Editing a minibinder against a Rathayibacter DUF559 protein

The target was a DUF559 domain-containing protein from Rathayibacter.

Target sequence: MGDPAGMSEQQHSGVVNASTSGASRHGLVRDYPVAVFRGARAVVEPLDFDERITAFAAVMRPGEFFSHGTAAHLLGLPDRRKTATTALDVAVAPPMRAARRVGVRSHHLWDEAVTVVHATYPTADPASTFCHLAASRTLDELVVLGDALVLPDEEGTRRGLRVDLTILAERARCFRGRGGRLAREAVGWVRSGAESPRETLLRLLLLRAGLPEPELNVELFDADGLFVARVDMLYRRERVVVEYDGDQHRTDRAQYERDIARIEAIEALGYRVVRVRASGLLAPDATVARVRRALAV

Starting minibinder: MSRSRSRRLLFRLAREVNEYFKFGARYPPSFVEQQARAYLRLKLRGNPDITDERIDRIVRDIRDAVRANGDQEIPDERLEEILR

This is the structural model for those sequences.
């Protein structure tokens, strides 16, 4: 009867720290033929970004923490896709010096406002991570990230990722690193209520075209007070609902018919519904025209 | 895993934390402690002999000893006392 805890260390990593293992150099190369990072050897090449992080964890020093895109990944935030070959972002606070390592993007983060959270590994806090990314992300990407951070977590499913918008704004205001101006600009566009990156992008598309600010994530009720639907975006005075429709979510006929019934129920309340698919995000003029027409009726 | 192996591992890690605490006067106190705790929890993950509560105590005791030593590394003998 095997001890799962004793086996989990070896099974979890398949990675050894060459300097602390106690094995001879010949035995290390024989048993761990893959040099993933200097001092970190593995049985096989990492299959994905998480395995790459695990390999680096074997050689992390006190005071090192994951930052930027690596922190966003560990925190489950919407950011660019990462692969088994994506460089890791590792930071230290001066006067500690970052180690130069192939496959690692080293950062010196002299901002004492950073806190380290427990996301399996030492990781920058979510609000600091937002600011870190401002040096290398577009305005839209930052607003997507900010909307995700401020989205209410009423069911507690986000593992404490939620950041109050005022706290995010203060962190961006005080941030002195590269990209701070873009971080502060992005916060101005951040709103509570977008449940996906595509909802954020649709909102920005409408606002840039000069359309009014919609209400977000709004519950609609019938005359008897019975819940009807929660909608992405609402123009209340004009009685227009705007929604992003992820067609990849419809996998069967019953789902499709429920979606139609929902739309009919919203329309029965007197709202016009404009649904925008992925192709509509790629055709902004046509999408804006559809919404503008709905608003004018 | 033997108690002797766990003790040697813990001592080696405590030396690294000791060295790291020399930066303590330059950072907010909670920042340095958070880093040390995160490091020890990472390196001791899955070790049944060492609890999070013991890690927290060790971090505090090393911090206090380094501060009492003018923010300089403390000797191995003091580390051994703390780890006892």
């Amino acid at each position: 009867m095997g001890d799962p805890a004793g086996m989990s260390e070896q099974q979890h990593s398949g990675v050894v720290n060459a300097s602390t293992s106690g094995a001879s150099r010949h035995g290390l190369v024989r048993d761990y033929p893959v040099a993933v990072f200097r001092g970190a050897r593995a049985v096989v090449e990492p299959l994905d970004f998480d395995e790459r992080i695990t390999a680096f964890a074997a050689v992390m020093r006190p005071g090192e923490f994951f930052s930027h895109g690596t922190a966003a990944h560990l925190l489950g935030l919407p950011d660019r896709r990462k692969t088994a070959t994506t460089a890791l972002d590792v930071a230290v606070a001066p006067p500690m010096r970052a180690a130069r390592r192939v496959g690692v993007r080293s950062h010196h983060l002299w901002d004492e406002a950073v806190t380290v959270v427990h996301a399996t590994y030492p990781t920058a806090d979510p609000a600091s991570t937002f600011c870190h990314l401002a040096a290398s992300r577009t305005l839209d990407e930052l607003v997507v990230l900010g909307d995700a951070l401020v989205l209410p977590d009423e069911e507690g499913t986000r593992r404490g990722l939620r950041v109050d918008l005022t706290i995010l704004a203060e962190r961006a205001r005080c941030f002195r690193g590269r990209g701070g101006r873009l971080a502060r600009e992005a916060v101005g566009w951040v709103r509570s209520g977008a449940e996906s990156p595509r909802e954020t992008l649709l909102r920005l598309l409408l606002l840039r075209a000069g359309l009014p600010e919609p209400e977000l994530n709004v519950e609609l009720f019938d005359a008897d007070g019975l819940f009807v639907a929660r909608v992405d975006m609402l123009y209340r005075r004009e009685r227009v609902v705007v929604e992003y429709d992820g067609d990849q979510h419809r996998t069967d006929r019953a789902q499709y018919e429920r979606d139609i019934a929902r739309i009919e129920a919203i329309e029965a309340l007197g709202y016009r519904v404009v649904r925008v698919r992925a192709s509509g995000l790629l055709a902004p003029d046509a999408t804006v025209a559809r919404v503008r027409r709905a608003l004018a009726v | 895993m033997s108690r002797s192996r766990s003790r040697r591992l813990l001592f080696r890690l405590a030396r690294e934390v000791n060295e790291y605490f020399k930066f303590g006067a330059r950072y907010p106190p909670s920042f340095v402690e958070q880093q040390a705790r995160a490091y020890l929890r990472l390196k001791l993950r899955g070790n049944p002999d060492i609890t999070d509560e013991r890690i927290d105590r060790i971090v505090r005791d090393i911090r206090d000893a380094v501060r009492a030593n003018g923010d300089q590394e403390i000797p191995d003998e003091r580390l051994e006392e703390i780890l006892r």

All the structures here were computed, and every effect on binding was inferred from those models rather than measured.

The first step, p.Arg12Leu/p.Phe23Val/p.Phe31Val, was predicted to be severely damaging. In the starting design, binder Arg12 lay against target Thr20, Phe23 against Pro95 and Met96, and Phe31 against Ala93 and Val114. The variant could not be placed reliably on the target. Trading two aromatic rings for short branches may have left those nonpolar patches uncovered, but no single edit could be blamed.

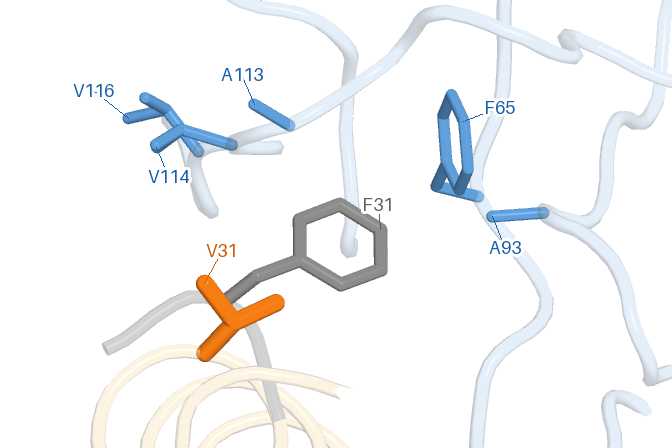
The binder edit p.Phe31Val near target Ala93, Val114 and Val116, with the old side chain gray, the new one orange and target residues blue. Throughout, dashed lines are the polar contacts of just the one model drawn; the text goes by what most predictions agree on, which may be fewer bonds.

With p.Gln34Arg/p.Lys43Gln/p.Glu73Pro, predicted binding was weaker. In the binder's second helix, Gln34 had hydrogen-bonded to the backbone of target Val116, and Lys43 to that of Ala57, Ala58 and Met60. The binder now sat differently: Arg34 touched target Val44 and Leu47, bonded to the Glu45 backbone and formed a salt bridge with Glu51, while Gln43 bonded to Asp31. Binder loop position 73 had no lasting contact in either form.

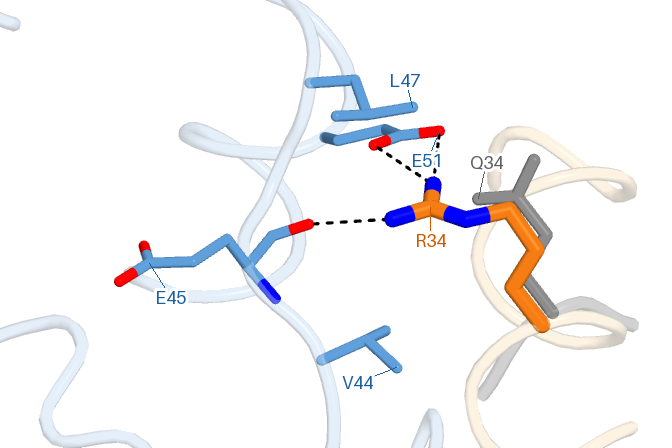
The edit p.Gln34Arg with target Val44, Glu45, Leu47 and Glu51, the old binder overlaid on the new pose.

Next, p.Arg12Lys/p.Val17Lys/p.Gln35Gly made the design far less likely to bind, by the model. No dependable pose emerged. Binder Arg12 had met target Thr20, Val17 had only grazed Pro62, and Gln35 had rested on Gly63 and Val116. Glycine offers no side chain and tends to loosen a helix, a plausible cost, though either lysine could also have contributed.

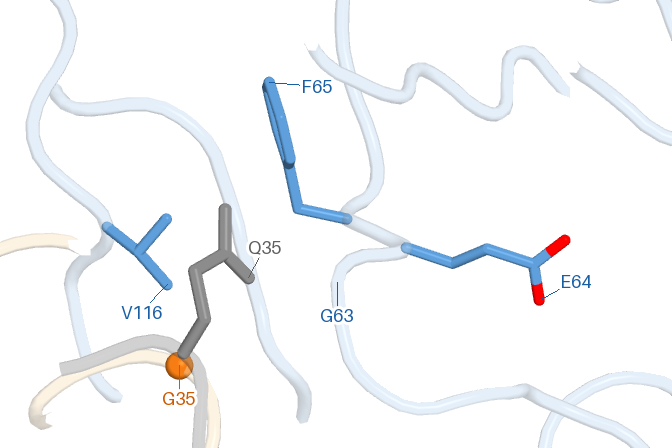
The edit p.Gln35Gly with target Gly63, Phe65 and Val116, the variant overlaid on the earlier pose.

The single edit p.Ala38Val was predicted to be strongly deleterious. Binder Ala38, in the second helix, had pressed its methyl group against Pro122 on a target strand, and with valine the model found no convincing complex. The likely lesson was that this spot left little room, and that a branched side chain held the helix off the target.

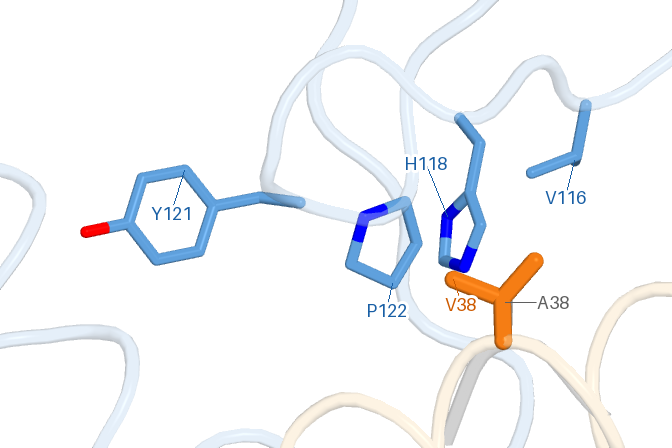
The edit p.Ala38Val with target His118, Tyr121 and Pro122, the variant overlaid on the earlier pose.

The step p.Lys43Ile was predicted to be neutral, and the parent sequence was retained. The pose, however, changed. Isoleucine could not donate the hydrogen bonds that binder Lys43 had made to the target backbone at Ala57, Ala58 and Met60, and it lay instead against Ile167, Glu170 and Arg171. The lysine thus seemed to help specify where the binder sat.

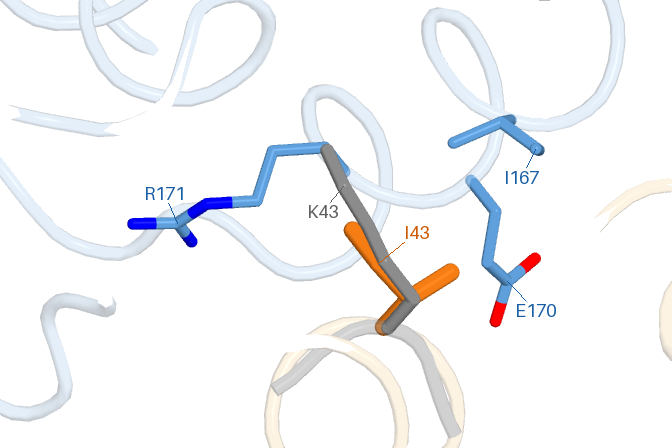
The edit p.Lys43Ile with target Ile167, Glu170 and Arg171, the old binder overlaid on the new pose.

Predicted affinity was much lower for p.Arg12Ile/p.Arg26Gln/p.Arg45Lys. Binder Arg12 had contacted target Thr20, the loop residue Arg26 had lain on Pro95, and Arg45, in a later loop, had brushed Glu9, Thr120 and Tyr121. Without these long side chains and their guanidinium groups, the binder's position was unresolved. Which arginine mattered most remained unknown.

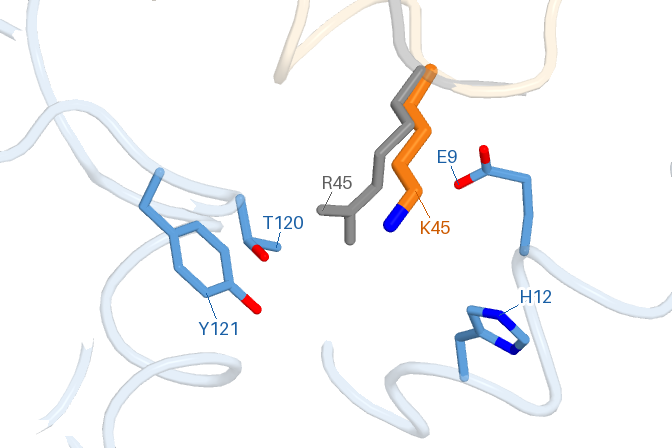
The edit p.Arg45Lys with target Glu9, Thr120 and Tyr121, the variant overlaid on the earlier pose.

The combination p.Tyr27Pro/p.Gln35Arg/p.Lys43Trp was predicted to be highly damaging. Binder Tyr27, in the loop between the first two helices, had both covered target Ala93 and Pro94 and hydrogen-bonded to their backbone. Proline could not donate such bonds, tryptophan was an unlikely substitute for Lys43 at Ala57, Ala58 and Met60, and arginine may have crowded Gly63 and Val116. No trustworthy pose was available to separate these possibilities.

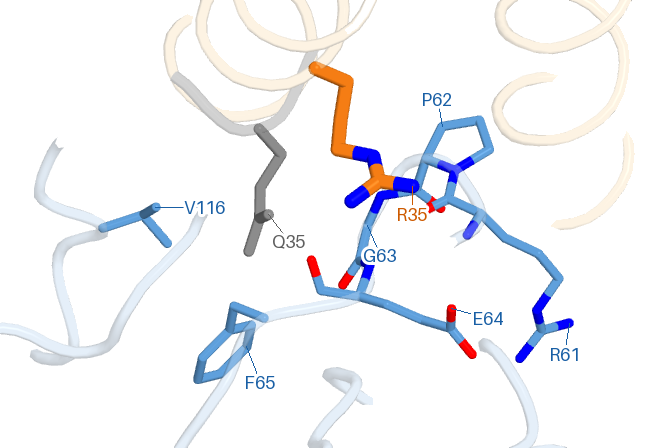
The edit p.Gln35Arg with target Pro62, Gly63 and Val116, the variant overlaid on the earlier pose.

For p.Tyr27Trp/p.Pro28Ser/p.Leu42Asn, predicted binding was far weaker. Again the binder found no settled position. Tryptophan put a larger ring where binder Tyr27 had met target Ala93 and Pro94, and asparagine put a polar group where Leu42 had nestled against Ala57, Met60 and Tyr121. Binder Pro28 had made no consistent contact, though it may have stiffened its loop. Responsibility could not be divided among the three.

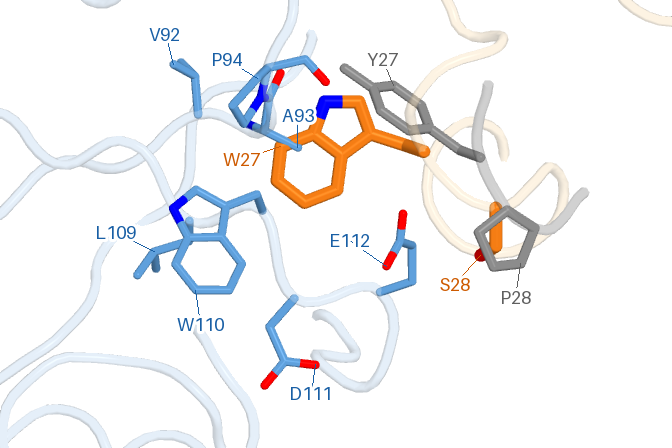
The edits p.Tyr27Trp/p.Pro28Ser with target Ala93, Pro94 and Trp110, the variant overlaid on the earlier pose.

On its own, p.Tyr27Asp was predicted to be very deleterious. The contacts of binder Tyr27 with target Ala93 and Pro94 gave way to an uncertain placement. Aspartate is short and negatively charged, so it probably could neither reach that loop nor offer a hydrogen to its backbone carbonyls.

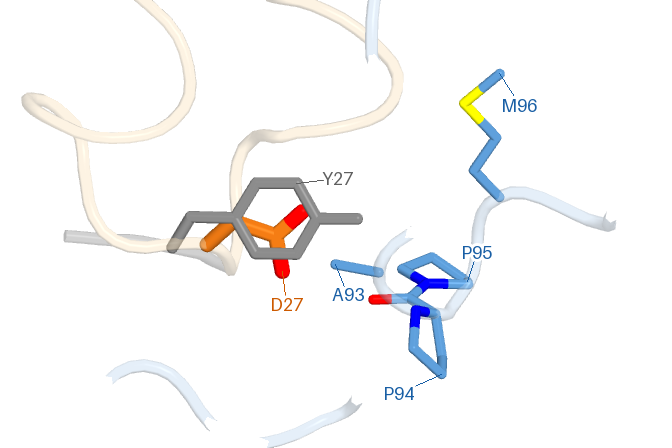
The edit p.Tyr27Asp with target Ala93, Pro94 and Pro95, the variant overlaid on the earlier pose.

After p.Glu16Gly/p.Phe23Met/p.Arg45Lys, the design was much less likely to bind, by the model. Binder Glu16 had leaned on target Pro62, Phe23 on Pro95 and Met96, and Arg45 only lightly on Glu9, Thr120 and Tyr121. The variant had no credible pose. A glycine within the first helix could have cost both contact and rigidity, but it was not tested alone.

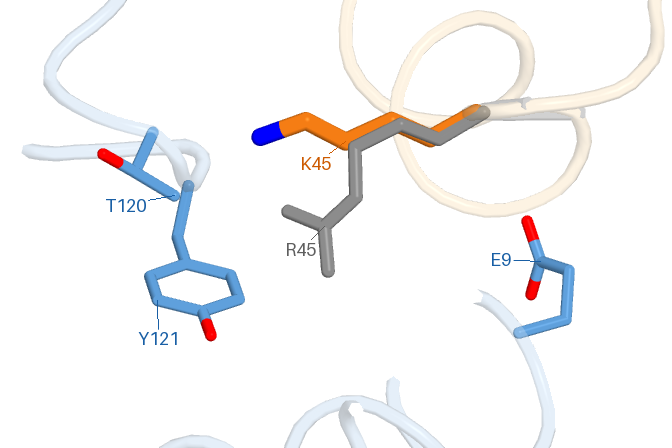
The edit p.Arg45Lys with target Glu9, Thr120 and Tyr121, the variant overlaid on the earlier pose.

Predicted affinity was lower with p.Phe23Ile/p.Phe31Tyr/p.Arg45Tyr. Binder Ile23 kept target Pro95 but lost Met96, Tyr31 kept Ala93 but lost Val114, and Tyr45 settled on Thr120. As the binder shifted, its Leu9 met target Glu9, Arg12 formed a salt bridge to that glutamate, and Tyr20 reached Pro95. Meanwhile binder Arg26 left Pro95, and Tyr27 lost its Ala93 packing and its Pro94 hydrogen bond. The gains apparently did not repay a looser hold on that loop.

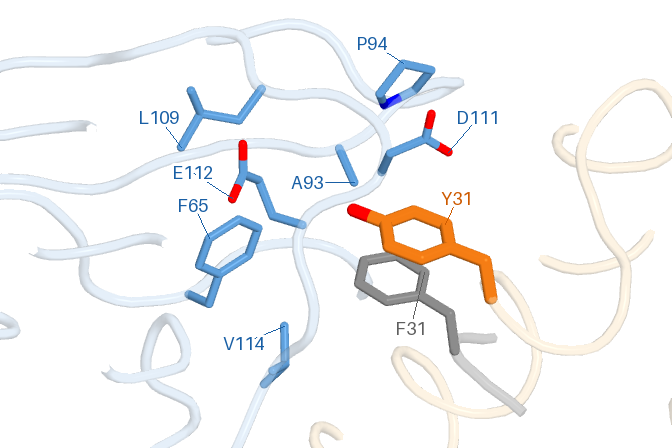
The edit p.Phe31Tyr with target Phe65, Ala93, Pro94 and Val114.

The edit p.Tyr27Arg was predicted to be advantageous, and the variant became the parent sequence. Binder Arg27 kept a hydrogen bond to the backbone of target Pro94, while giving up the bond to Ala93 and the tyrosine's packing on both. The shorter set of contacts did not explain the gain. Together with the aspartate result, it suggested that this position suited a long hydrogen-bond donor, perhaps helped by positive charge, and did not require a ring.

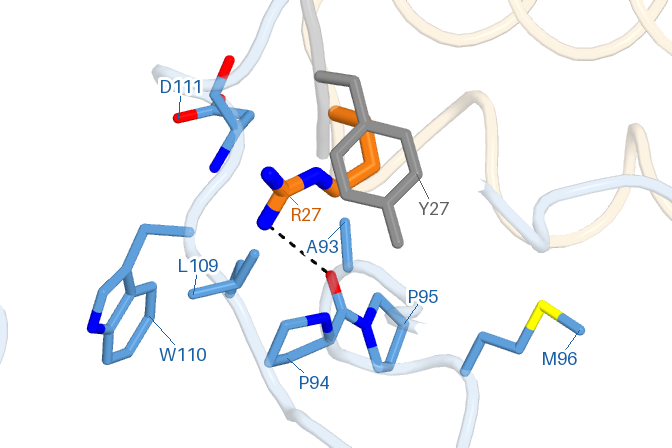
The edit p.Tyr27Arg with target Ala93, Pro94, Pro95 and Asp111.

On that new parent sequence, p.Gln34Arg was predicted to be severely damaging. Binder Gln34 had by then only skimmed target Val114 and Thr115, yet arginine left the complex without a reliable arrangement. So light a contact hardly accounted for this. Arg34 had also featured in the relocated binder of the second step, so its length or charge may have been ill suited beside the Val116 strand.

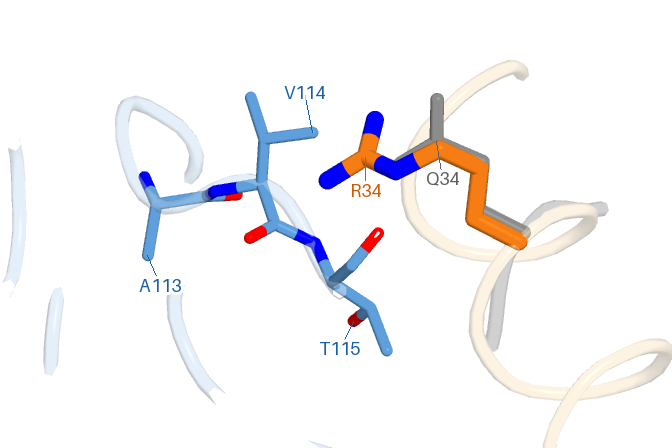
The edit p.Gln34Arg with target Ala113, Val114 and Thr115, the variant overlaid on the earlier pose.

Predicted binding was weaker for p.Phe23Val alone. Binder Phe23 had spanned target Pro95 and Met96, whereas valine touched only Met96. Losing the proline's nonpolar surface, with nothing gained in return, was the probable cost. This edit had been part of the first step, although the parent sequence had since changed.

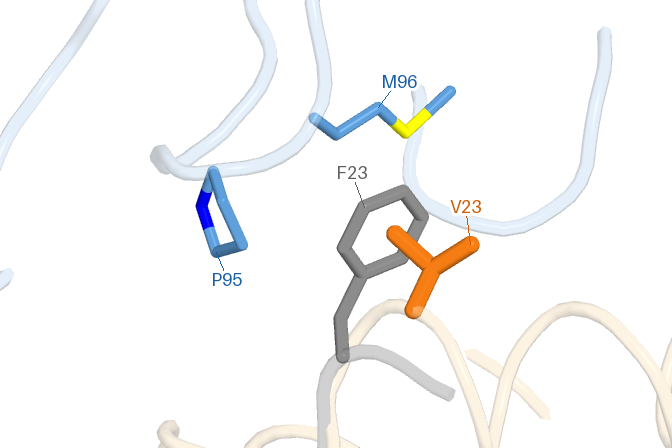
The edit p.Phe23Val with target Pro95 and Met96.

The conservative edit p.Arg5Lys was predicted to be tolerated, with no real gain, and was not kept. Binder Arg5, early in the first helix, had just grazed target Ala5 and Met7, and lysine made no persistent contact. Binder Leu42 also lost touch with Pro122. Either basic residue seemed adequate at this peripheral position.

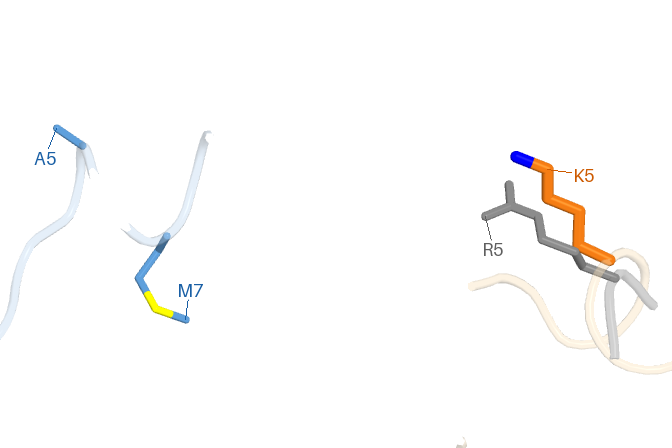
The edit p.Arg5Lys with target Ala5 and Met7.

Then p.Gln35Thr was predicted to be beneficial, and it joined Arg27 in the parent sequence. Binder Gln35 had been resting on target Gly63. Threonine lay against Val116 instead, and binder Arg27 gained contact with Ala93. A compact side chain with a methyl group plausibly suited the valine, which would also fit the poor predictions for the combinations carrying glycine or arginine here.

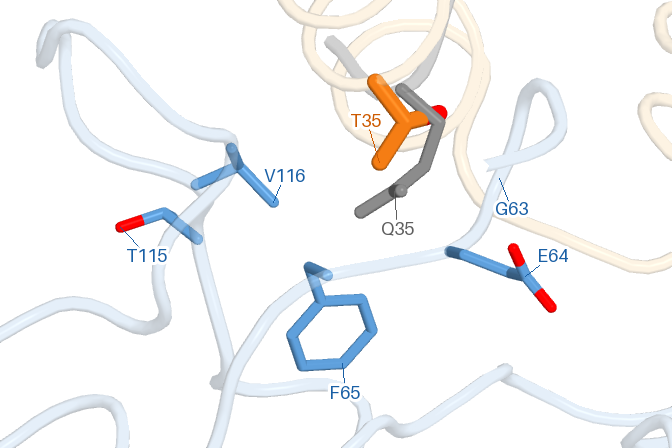
The edit p.Gln35Thr with target Gly63, Phe65, Thr115 and Val116.

With p.Phe23Glu/p.Gly24Met/p.Leu42Asn, predicted affinity was higher, and all three edits were kept. Binder Glu23 retained target Met96 but not Pro95, while Met24, replacing a glycine with no stable contact, spread across Ala93, Pro94 and Pro95. Binder Asn42 gave up the leucine's packing on Ala57, Met60 and Tyr121, stayed on Pro122 and hydrogen-bonded to the Ala57 backbone. Elsewhere in the binder, Arg27 moved from Ala93 to Pro95, Arg26 left Pro95, and Tyr20 left Met96.

Methionine may have supplied the proline coverage that was missing with valine at position 23, although none of the three edits was isolated. Asn42 had also appeared in the poorly predicted eighth step, a reminder that a combination's outcome need not belong to each member.

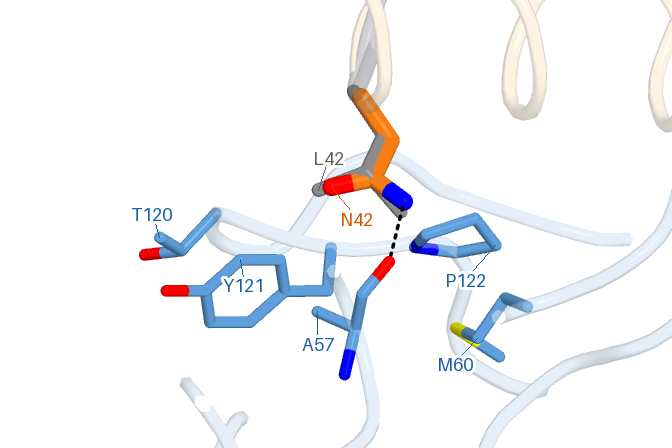
The edit p.Leu42Asn with target Ala57, Met60, Tyr121 and Pro122.

That variant was the best overall. It carried p.Phe23Glu/p.Gly24Met/p.Tyr27Arg/p.Gln35Thr/p.Leu42Asn, had a confidently modelled interface, and was far more likely to bind than the starting design, by the model.

Final minibinder: MSRSRSRRLLFRLAREVNEYFKEMARRPPSFVEQTARAYLRNKLRGNPDITDERIDRIVRDIRDAVRANGDQEIPDERLEEILR

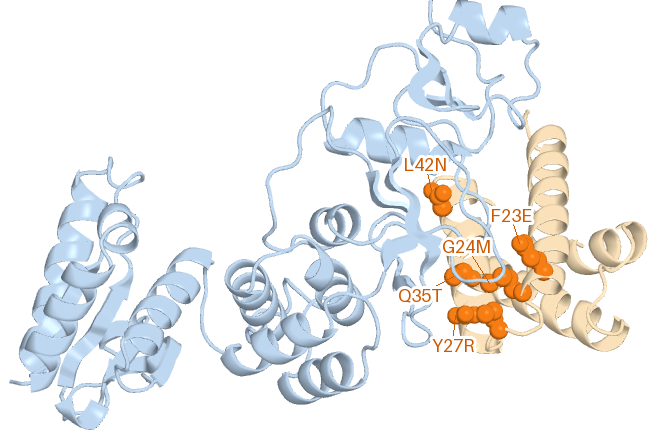
The whole final complex, with the target pale blue, the binder pale orange and side chains that differ from the start as orange spheres.

Taken together, the predictions favored a binder that covered the target's loop from Ala93 to Met96 with long side chains. Binder Met24, Arg27 and Phe31 did most of this, with Glu23 on Met96. Aspartate at position 27 was strongly disfavored, and the ring at 23 was given up successfully only in a design that also carried Met24.

Against the target's strands, the predictions favored modest side chains on the second helix: Gln34 bonding to the Val116 backbone, Thr35 against Val116, and a small Ala38 on Pro122. Arginine at 34 and valine at 38 were the edits to avoid.

Around target Ala57 to Gly63, the favored design combined packing with backbone hydrogen bonds. Binder Glu16, Tyr20 and Tyr39 gathered on Pro62, while Asn42 bonded to Ala57 and Lys43 to Ala58 and Met60. A donor at 43 appeared to hold this pose, even though isoleucine was tolerated in another. At the edges, binder Arg5, Arg12 and Arg45 bonded to the backbone of target Gly6, Ser19 and Thr120, respectively, and lysine could stand in at position 5. Above all, the models favored close-fitting contact with the target's prolines and small nonpolar residues, together with donors able to reach its exposed backbone.